Fitting a minibinder to a TIGR04076 family protein

A protein surface that mixes oily side chains with charged ones poses an awkward problem. A binder has to cover the nonpolar parts closely enough to displace water, while leaving each nearby polar group with either a partner or access to solvent. This site on a bacterial TIGR04076 family protein was such a surface, with helical phenylalanines lying among lysine, aspartate and arginine side chains, and loops on either side.

Target sequence: MAGGGNVSDLVKITVLKKMVMDDIVETYAEKPIPVCNKFEEGAVFITDGRKVPEGFCTWAWADIFKDIIFVRNHMECIGTKGKKTQVASCTDGFRPVVFLIEPYEG

Starting minibinder, 81 residues: NGFRLDPNGDLEVIGGSPRQIAPDRLTVSLRLQVKKSKEQLVQRVLDFFSDQGLDLKLTRRSEDADWIYKDIFAETEIVLN

Predicted complex (target, then binder):
Amino acid sequence: MAGGGNVSDLVKITVLKKMVMDDIVETYAEKPIPVCNKFEEGAVFITDGRKVPEGFCTWAWADIFKDIIFVRNHMECIGTKGKKTQVASCTDGFRPVVFLIEPYEG
Amino acid sequence: NGFRLDPNGDLEVIGGSPRQIAPDRLTVSLRLQVKKSKEQLVQRVLDFFSDQGLDLKLTRRSEDADWIYKDIFAETEIVLN
Repeated sequence: MAGGGNVSDLVKITVLKKMVMDDIVETYAEKPIPVCNKFEEGAVFITDGRKVPEGFCTWAWADIFKDIIFVRNHMECIGTKGKKTQVASCTDGFRPVVFLIEPYEG
Repeated sequence: NGFRLDPNGDLEVIGGSPRQIAPDRLTVSLRLQVKKSKEQLVQRVLDFFSDQGLDLKLTRRSEDADWIYKDIFAETEIVLN
């Protein structure tokens, strides 16, 4: 059994950037589409990955769920500096939101 | 972006198509790349996820000269706060 200090299974999710693909929206969207209204840039959510935090979009949650699990379990992240954090986005093709996902030490 | 699942880079997550499929359901869909001589490592990953409550099933296997690719899939619930 693991002994010693507390082992955190918490993850911090930070809303890094809200985007809108203006040219794609202009060409293909039925109506004008503003940036995502589900999140504020800089918002922070602390989670163990088992329940959707209050205010977190369930589409985005589903999109990044695997990333949350892998980061919670301290898997090496390919392509990020330091390899401990993941950058992931929701799958909205018009107005994606980009998240930073990292271990949280409380 | 991907994940390295073993220290030597013999098994990596190289893709996935996760999505919400109902108000309370999501899919975990992953593409794994594993070195041919190390294919047994995939079972360790499946066992790891099973211990986390996710019973991933193999849905596709393919290979090239050096690597095996496996698509694995599960559905699980979105538990609201």

All structures and binding effects described here were computed, and none was measured in a laboratory. Each round made one mutation in the incumbent, the best design up to that point, and compared the two.

Round 1 made Q20->H, and predicted affinity decreased sharply. In the binder's second strand, Q20 had packed against target T58 and W59, hydrogen bonding to T58 and to the backbone of W59. The histidine variant could not be placed on the target with confidence. A plausible reading is that a rigid ring could not reproduce the hydrogen bonds of glutamine's flexible amide.

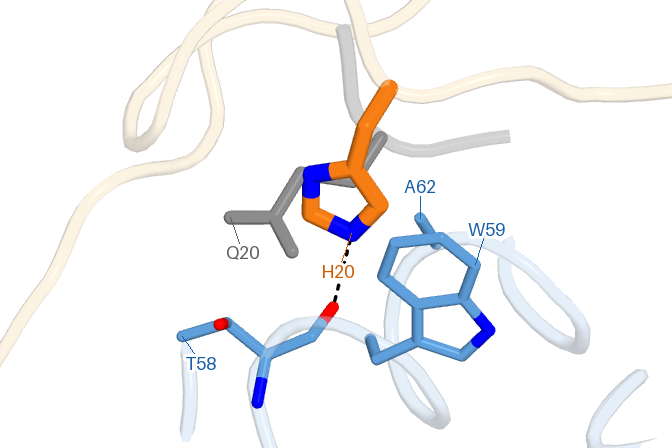
Q20->H near target T58, W59 and A62, with the old side chain in gray, the new one in orange and target residues in blue. In every panel, a dashed line is a polar contact in that particular model; the text counts only contacts that most of the models share.

In round 2, R4->H ranked far worse than the starting design. R4, in the binder's N-terminal loop, had lain against target E76 and I78, forming both a salt bridge and a backbone hydrogen bond with E76, although it also sat near the positive charge of target K83. No reliable binding mode emerged with histidine. Shorter and mostly neutral, it probably could not replace arginine's reach and charge.

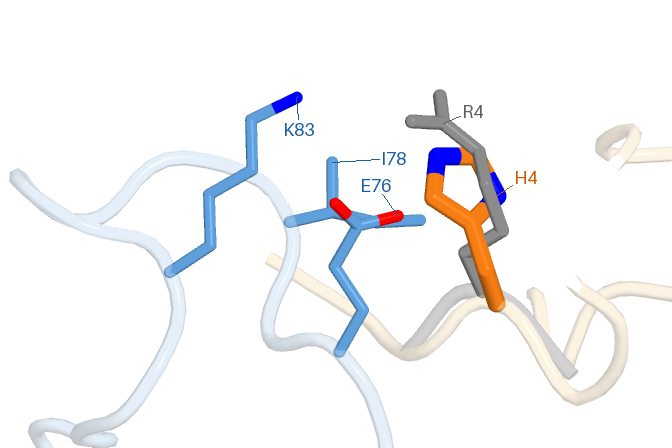
R4->H with target E76, I78 and K83.

F3->N, in round 3, was predicted to be severely damaging. From the same loop, the binder's phenylalanine had packed against target D67, F70, C77 and Q86. The asparagine variant gave no trustworthy complex to inspect, but a small polar amide would be expected to make a poor cover for target F70 and C77.

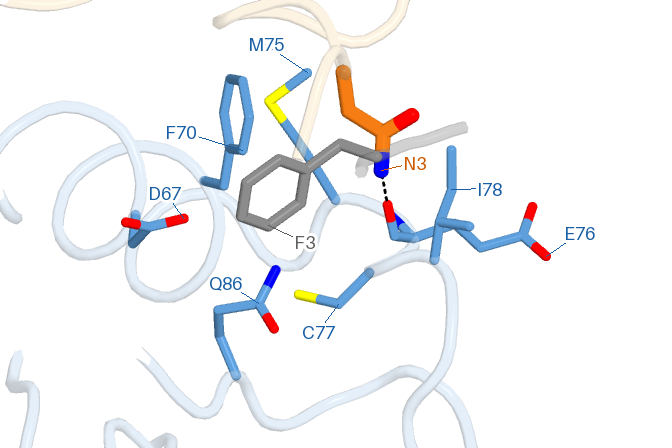
F3->N among target residues including D67, F70, C77 and Q86.

Round 4 tried L80->Y, which left the ranking about the same. Near the binder's C-terminus, leucine had rested on target V52, whereas tyrosine rested on target T58. Elsewhere, binder N1 lost its hydrogen bond to target Q86. The rearrangement brought no apparent net benefit, and the starting design remained the incumbent.

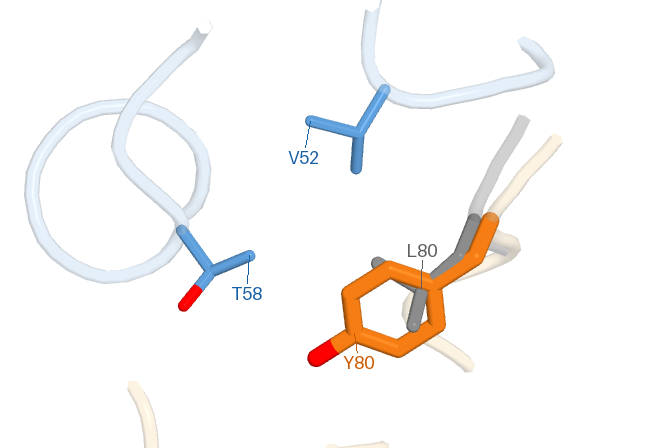
L80->Y beside target V52 and T58.

With L26->M in round 5, the modelled interface improved. Leucine in the binder's third strand had contacted A62 and F65 on the target's helical face. Methionine kept both and also reached target W61. Its longer, unbranched chain may have followed this surface more easily. The variant became the incumbent.

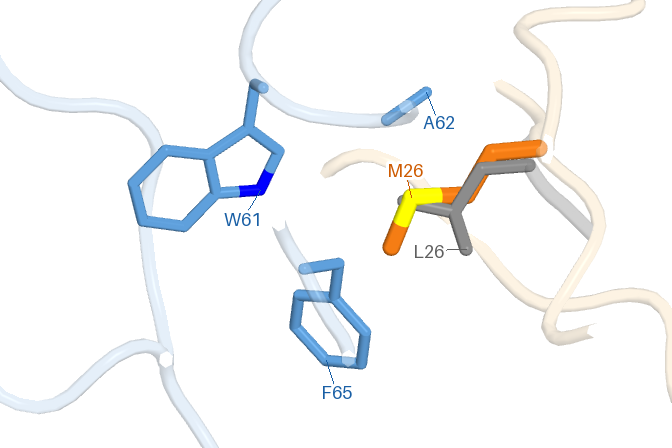
L26->M against target W61, A62 and F65.

Round 6 introduced L30->M, and predicted affinity was essentially unchanged. At this position farther along the third strand, both side chains packed against target K66 and F70. Binder F49 picked up a contact with target I69, but methionine itself found no new partner, suggesting that leucine already did the job. L30 stayed.

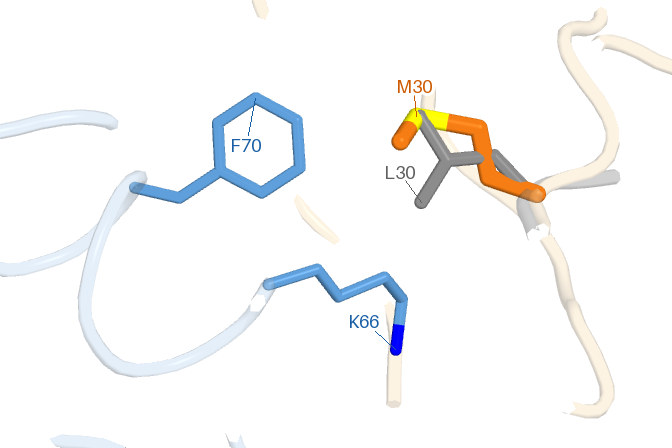
L30->M against target K66 and F70.

The round 7 variant, Q52->A, was expected to be a stronger binder. Glutamine in the binder's helix had hydrogen bonded to target R72, while alanine only grazed target R50 and I69. Packing shifted elsewhere, too. Binder F49 gained target F65 and K66, and binder F3 exchanged target V71 for M75, while binder L5 and E12 lost their packing against target F70 and I78, respectively.

An exposed hydrogen bond often contributes little because water competes for it, and alanine suits a helix. The smaller residue may also have let the binder settle differently, though these explanations could not be separated. A52 was carried forward with M26.

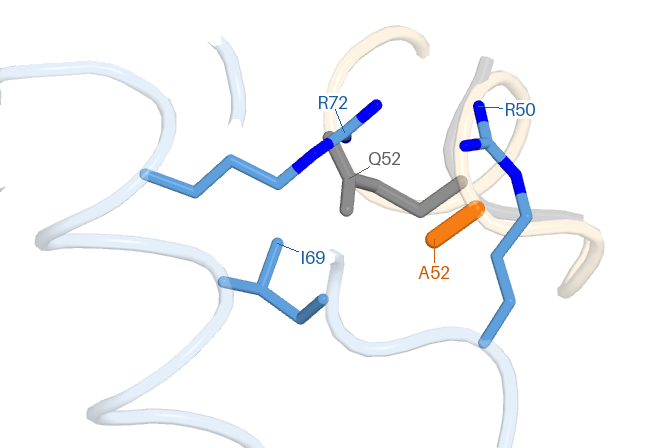
Q52->A near target R50, I69 and R72, with the old binder laid onto the new pose.

Round 8 made F49->K, and the design ranked far below the incumbent. From the binder's helix, F49 had covered target F65, K66, I69 and F70. With lysine, the binder's placement became uncertain. The likely trouble was that a positive charge now faced a largely hydrophobic patch, next to the target's own K66.

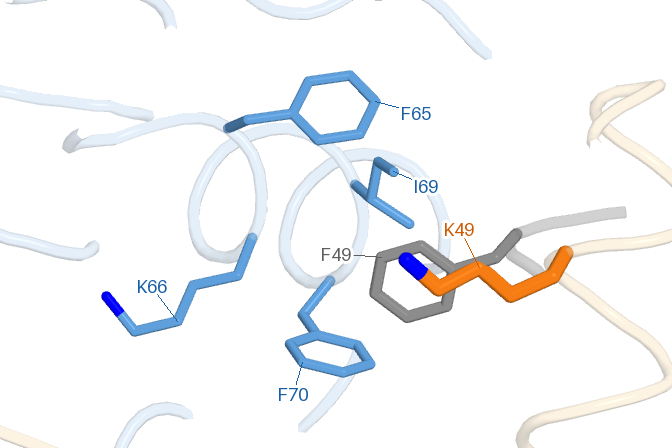
F49->K facing target F65, K66, I69 and F70.

In round 9, F49->G decreased predicted affinity, though less drastically. Glycine made only a glancing contact with target I69, and binder V28 came away from target F65. New packing of binder E12 on target I78 and binder V45 on target F70 did not compensate, nor did a salt bridge from binder D51 to target R50. Together, the two substitutions suggested that losing the ring was costly and putting a charge in its place costlier still. Glycine may also have loosened the helix.

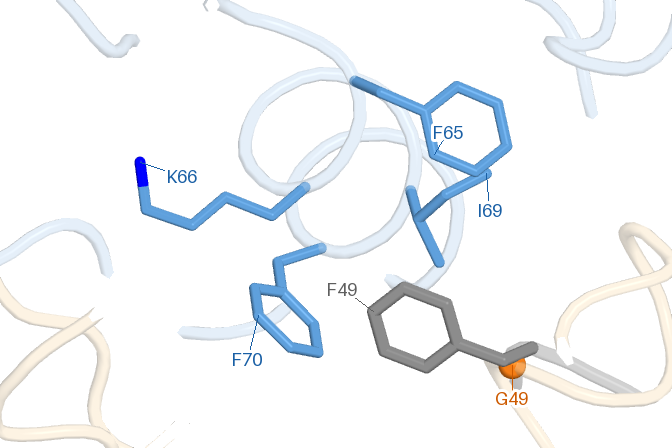
F49->G facing target F65, K66, I69 and F70.

L54->V, in round 10, was predicted to be advantageous. Leucine in this binder loop had scarcely met target F65, but valine packed against it, while binder N81 lost a contact with target P53. Valine is smaller, yet it branches closer to the backbone, which may have put its methyl groups where the ring could meet them. V54 joined M26 and A52 in the incumbent.

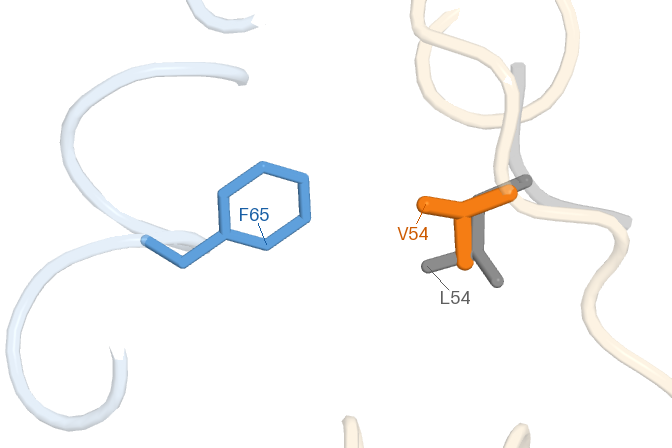
L54->V beside target F65.

Round 11 tested L5->F, which ranked level with the incumbent and was not kept. Leucine in the N-terminal loop had packed against target M75, whereas phenylalanine merely brushed it. Binder V45 gained a contact with target F70, perhaps offsetting that loss. A larger side chain had not produced closer packing at its own position.

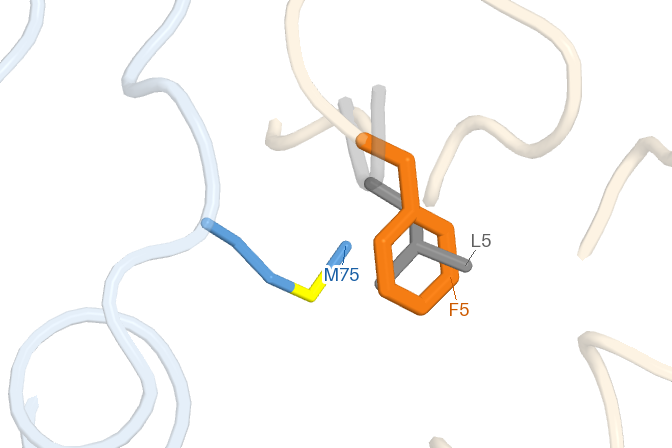
L5->F beside target M75.

In round 12, F3->V was predicted to be tolerated, with no clear gain or loss. Valine retained the loop's contacts with target F70 and M75 but gave up those with D67, C77 and Q86, and binder P7 came against target E76. Set beside the asparagine result, obtained in an earlier background, this suggested that nonpolar character mattered more here than an aromatic ring. The incumbent kept F3.

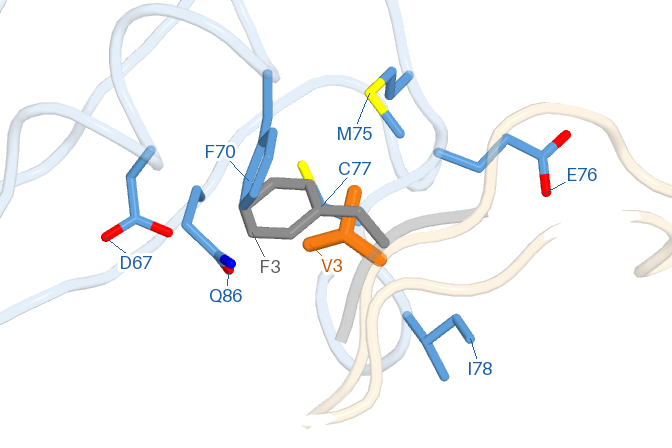
F3->V among target residues including D67, F70, M75, C77 and Q86.

The modelled interface neither improved nor deteriorated with F48->Y in round 13. Both rings reached from the binder's helix to target N73 and M75. The added hydroxyl gained no hydrogen bond to the target, which may explain the flat result, and F48 remained.

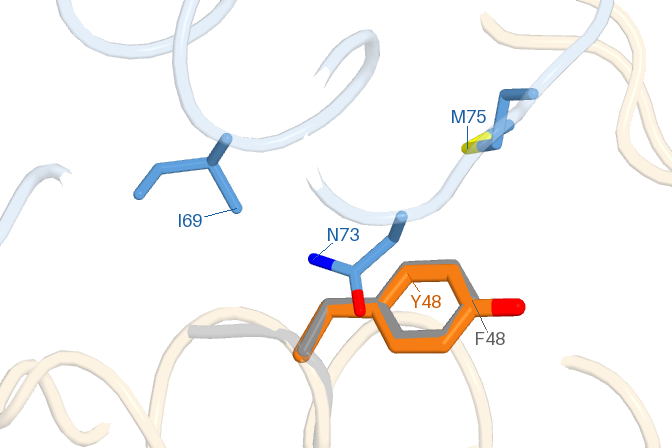
F48->Y near target I69, N73 and M75.

Round 14 made I78->V in the binder's C-terminal loop, giving what was expected to be a weaker binder. Both isoleucine and valine packed against target T58, so the contacts alone did not explain the decline. With one carbon fewer, valine may simply have filled the space less well.

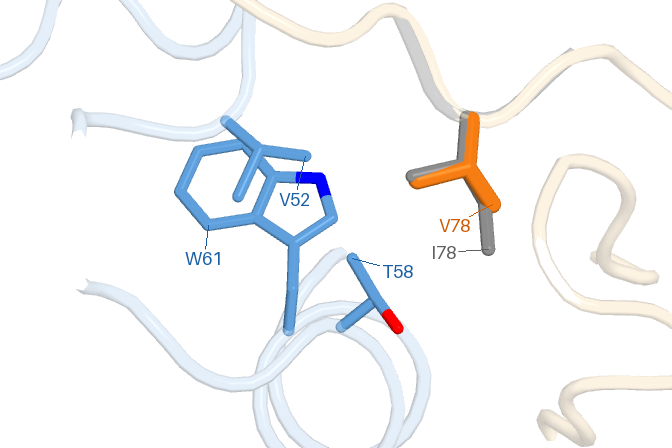
Binder I78->V near target V52, T58 and W61.

N1->Q, in round 15, made little difference to predicted affinity. In the incumbent, the binder's first residue only skimmed target I78 and Q86. The longer glutamine hydrogen bonded to Q86, and binder N81 regained its contact with target P53. Contacts at mobile chain ends may be worth little, and the mutation was not adopted.

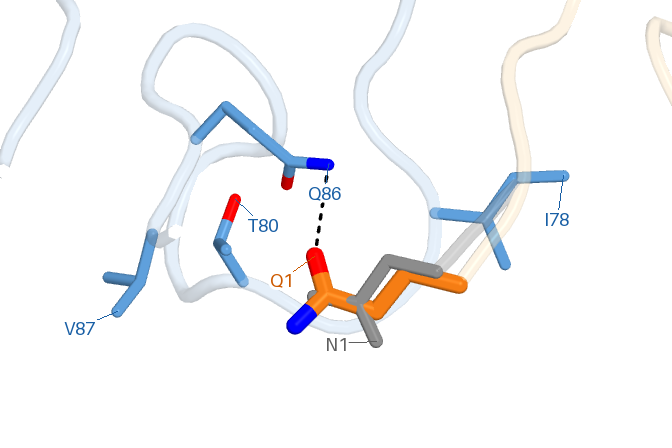
N1->Q near target I78, T80, Q86 and V87.

Round 16 tried E12->D, and the variant ranked alongside the incumbent without replacing it. In the binder's first strand, either acid made only marginal contact with target I78. Binder R4 lost its salt bridge to target E76 but was also no longer close to target K83, so a lost attraction and a relieved repulsion may have cancelled. This also hinted that the salt bridge alone did not account for the cost of R4->H.

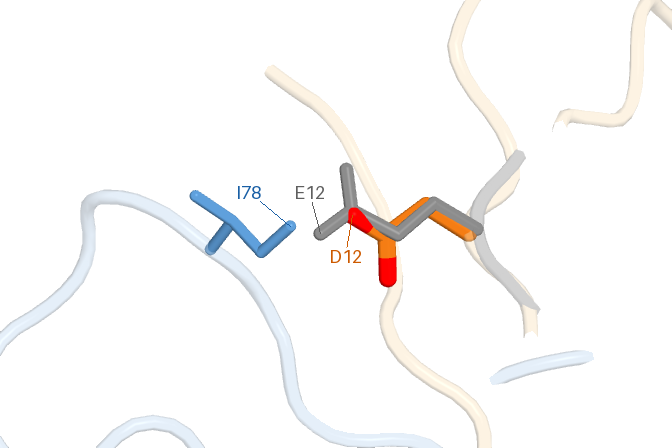
E12->D beside target I78.

The best design overall was the incumbent from round 10, carrying L26->M/Q52->A/L54->V. It ranked far better than the start, and its interface was predicted with confidence.

Final sequence: NGFRLDPNGDLEVIGGSPRQIAPDRMTVSLRLQVKKSKEQLVQRVLDFFSDAGVDLKLTRRSEDADWIYKDIFAETEIVLN

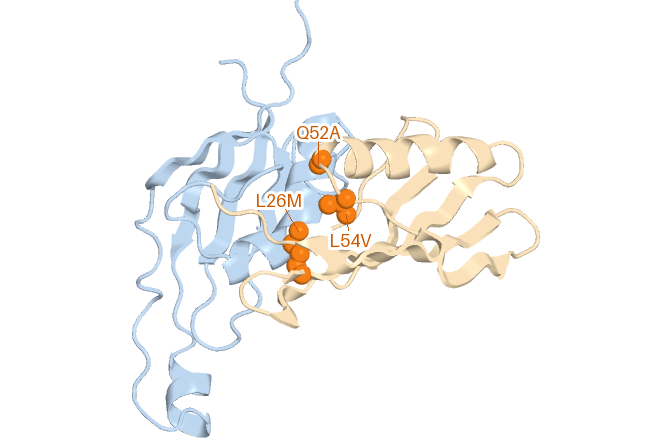
The whole final complex, with the target in pale blue, the binder in pale orange and the side chains that differ from the start as orange spheres.

The predictions favored a binder that covered target F65, I69 and F70 with well-fitted nonpolar side chains. Binder F49 was central to that cover, accompanied by V13, M26, V28, L30 and V54. Shape appeared to count for more than size: methionine ranked above leucine at binder position 26, although its contact with target W61 did not persist in the final model, and valine ranked above leucine at 54. At 52, a small alanine was preferred even at the price of a hydrogen bond.

Around that patch, the predictions favored a hydrophobic residue at binder position 3, with either phenylalanine or valine serving, and arginine at 4 against target E76 and I78. Near target T58, they favored glutamine at binder position 20 for hydrogen bonding and isoleucine at 78 for packing. The final model also held backbone hydrogen bonds from binder G2, R4 and V79, and salt bridges from binder D51 to target R50 and R72, though no round isolated their value.

The changes to avoid, by these predictions, were lysine or glycine at binder position 49, a small polar residue such as asparagine at 3, histidine at 4 or 20, and shortening isoleucine to valine at 78. Binder positions 1, 5, 12, 30, 48 and 80 accepted the substitutions tried but gained nothing from them.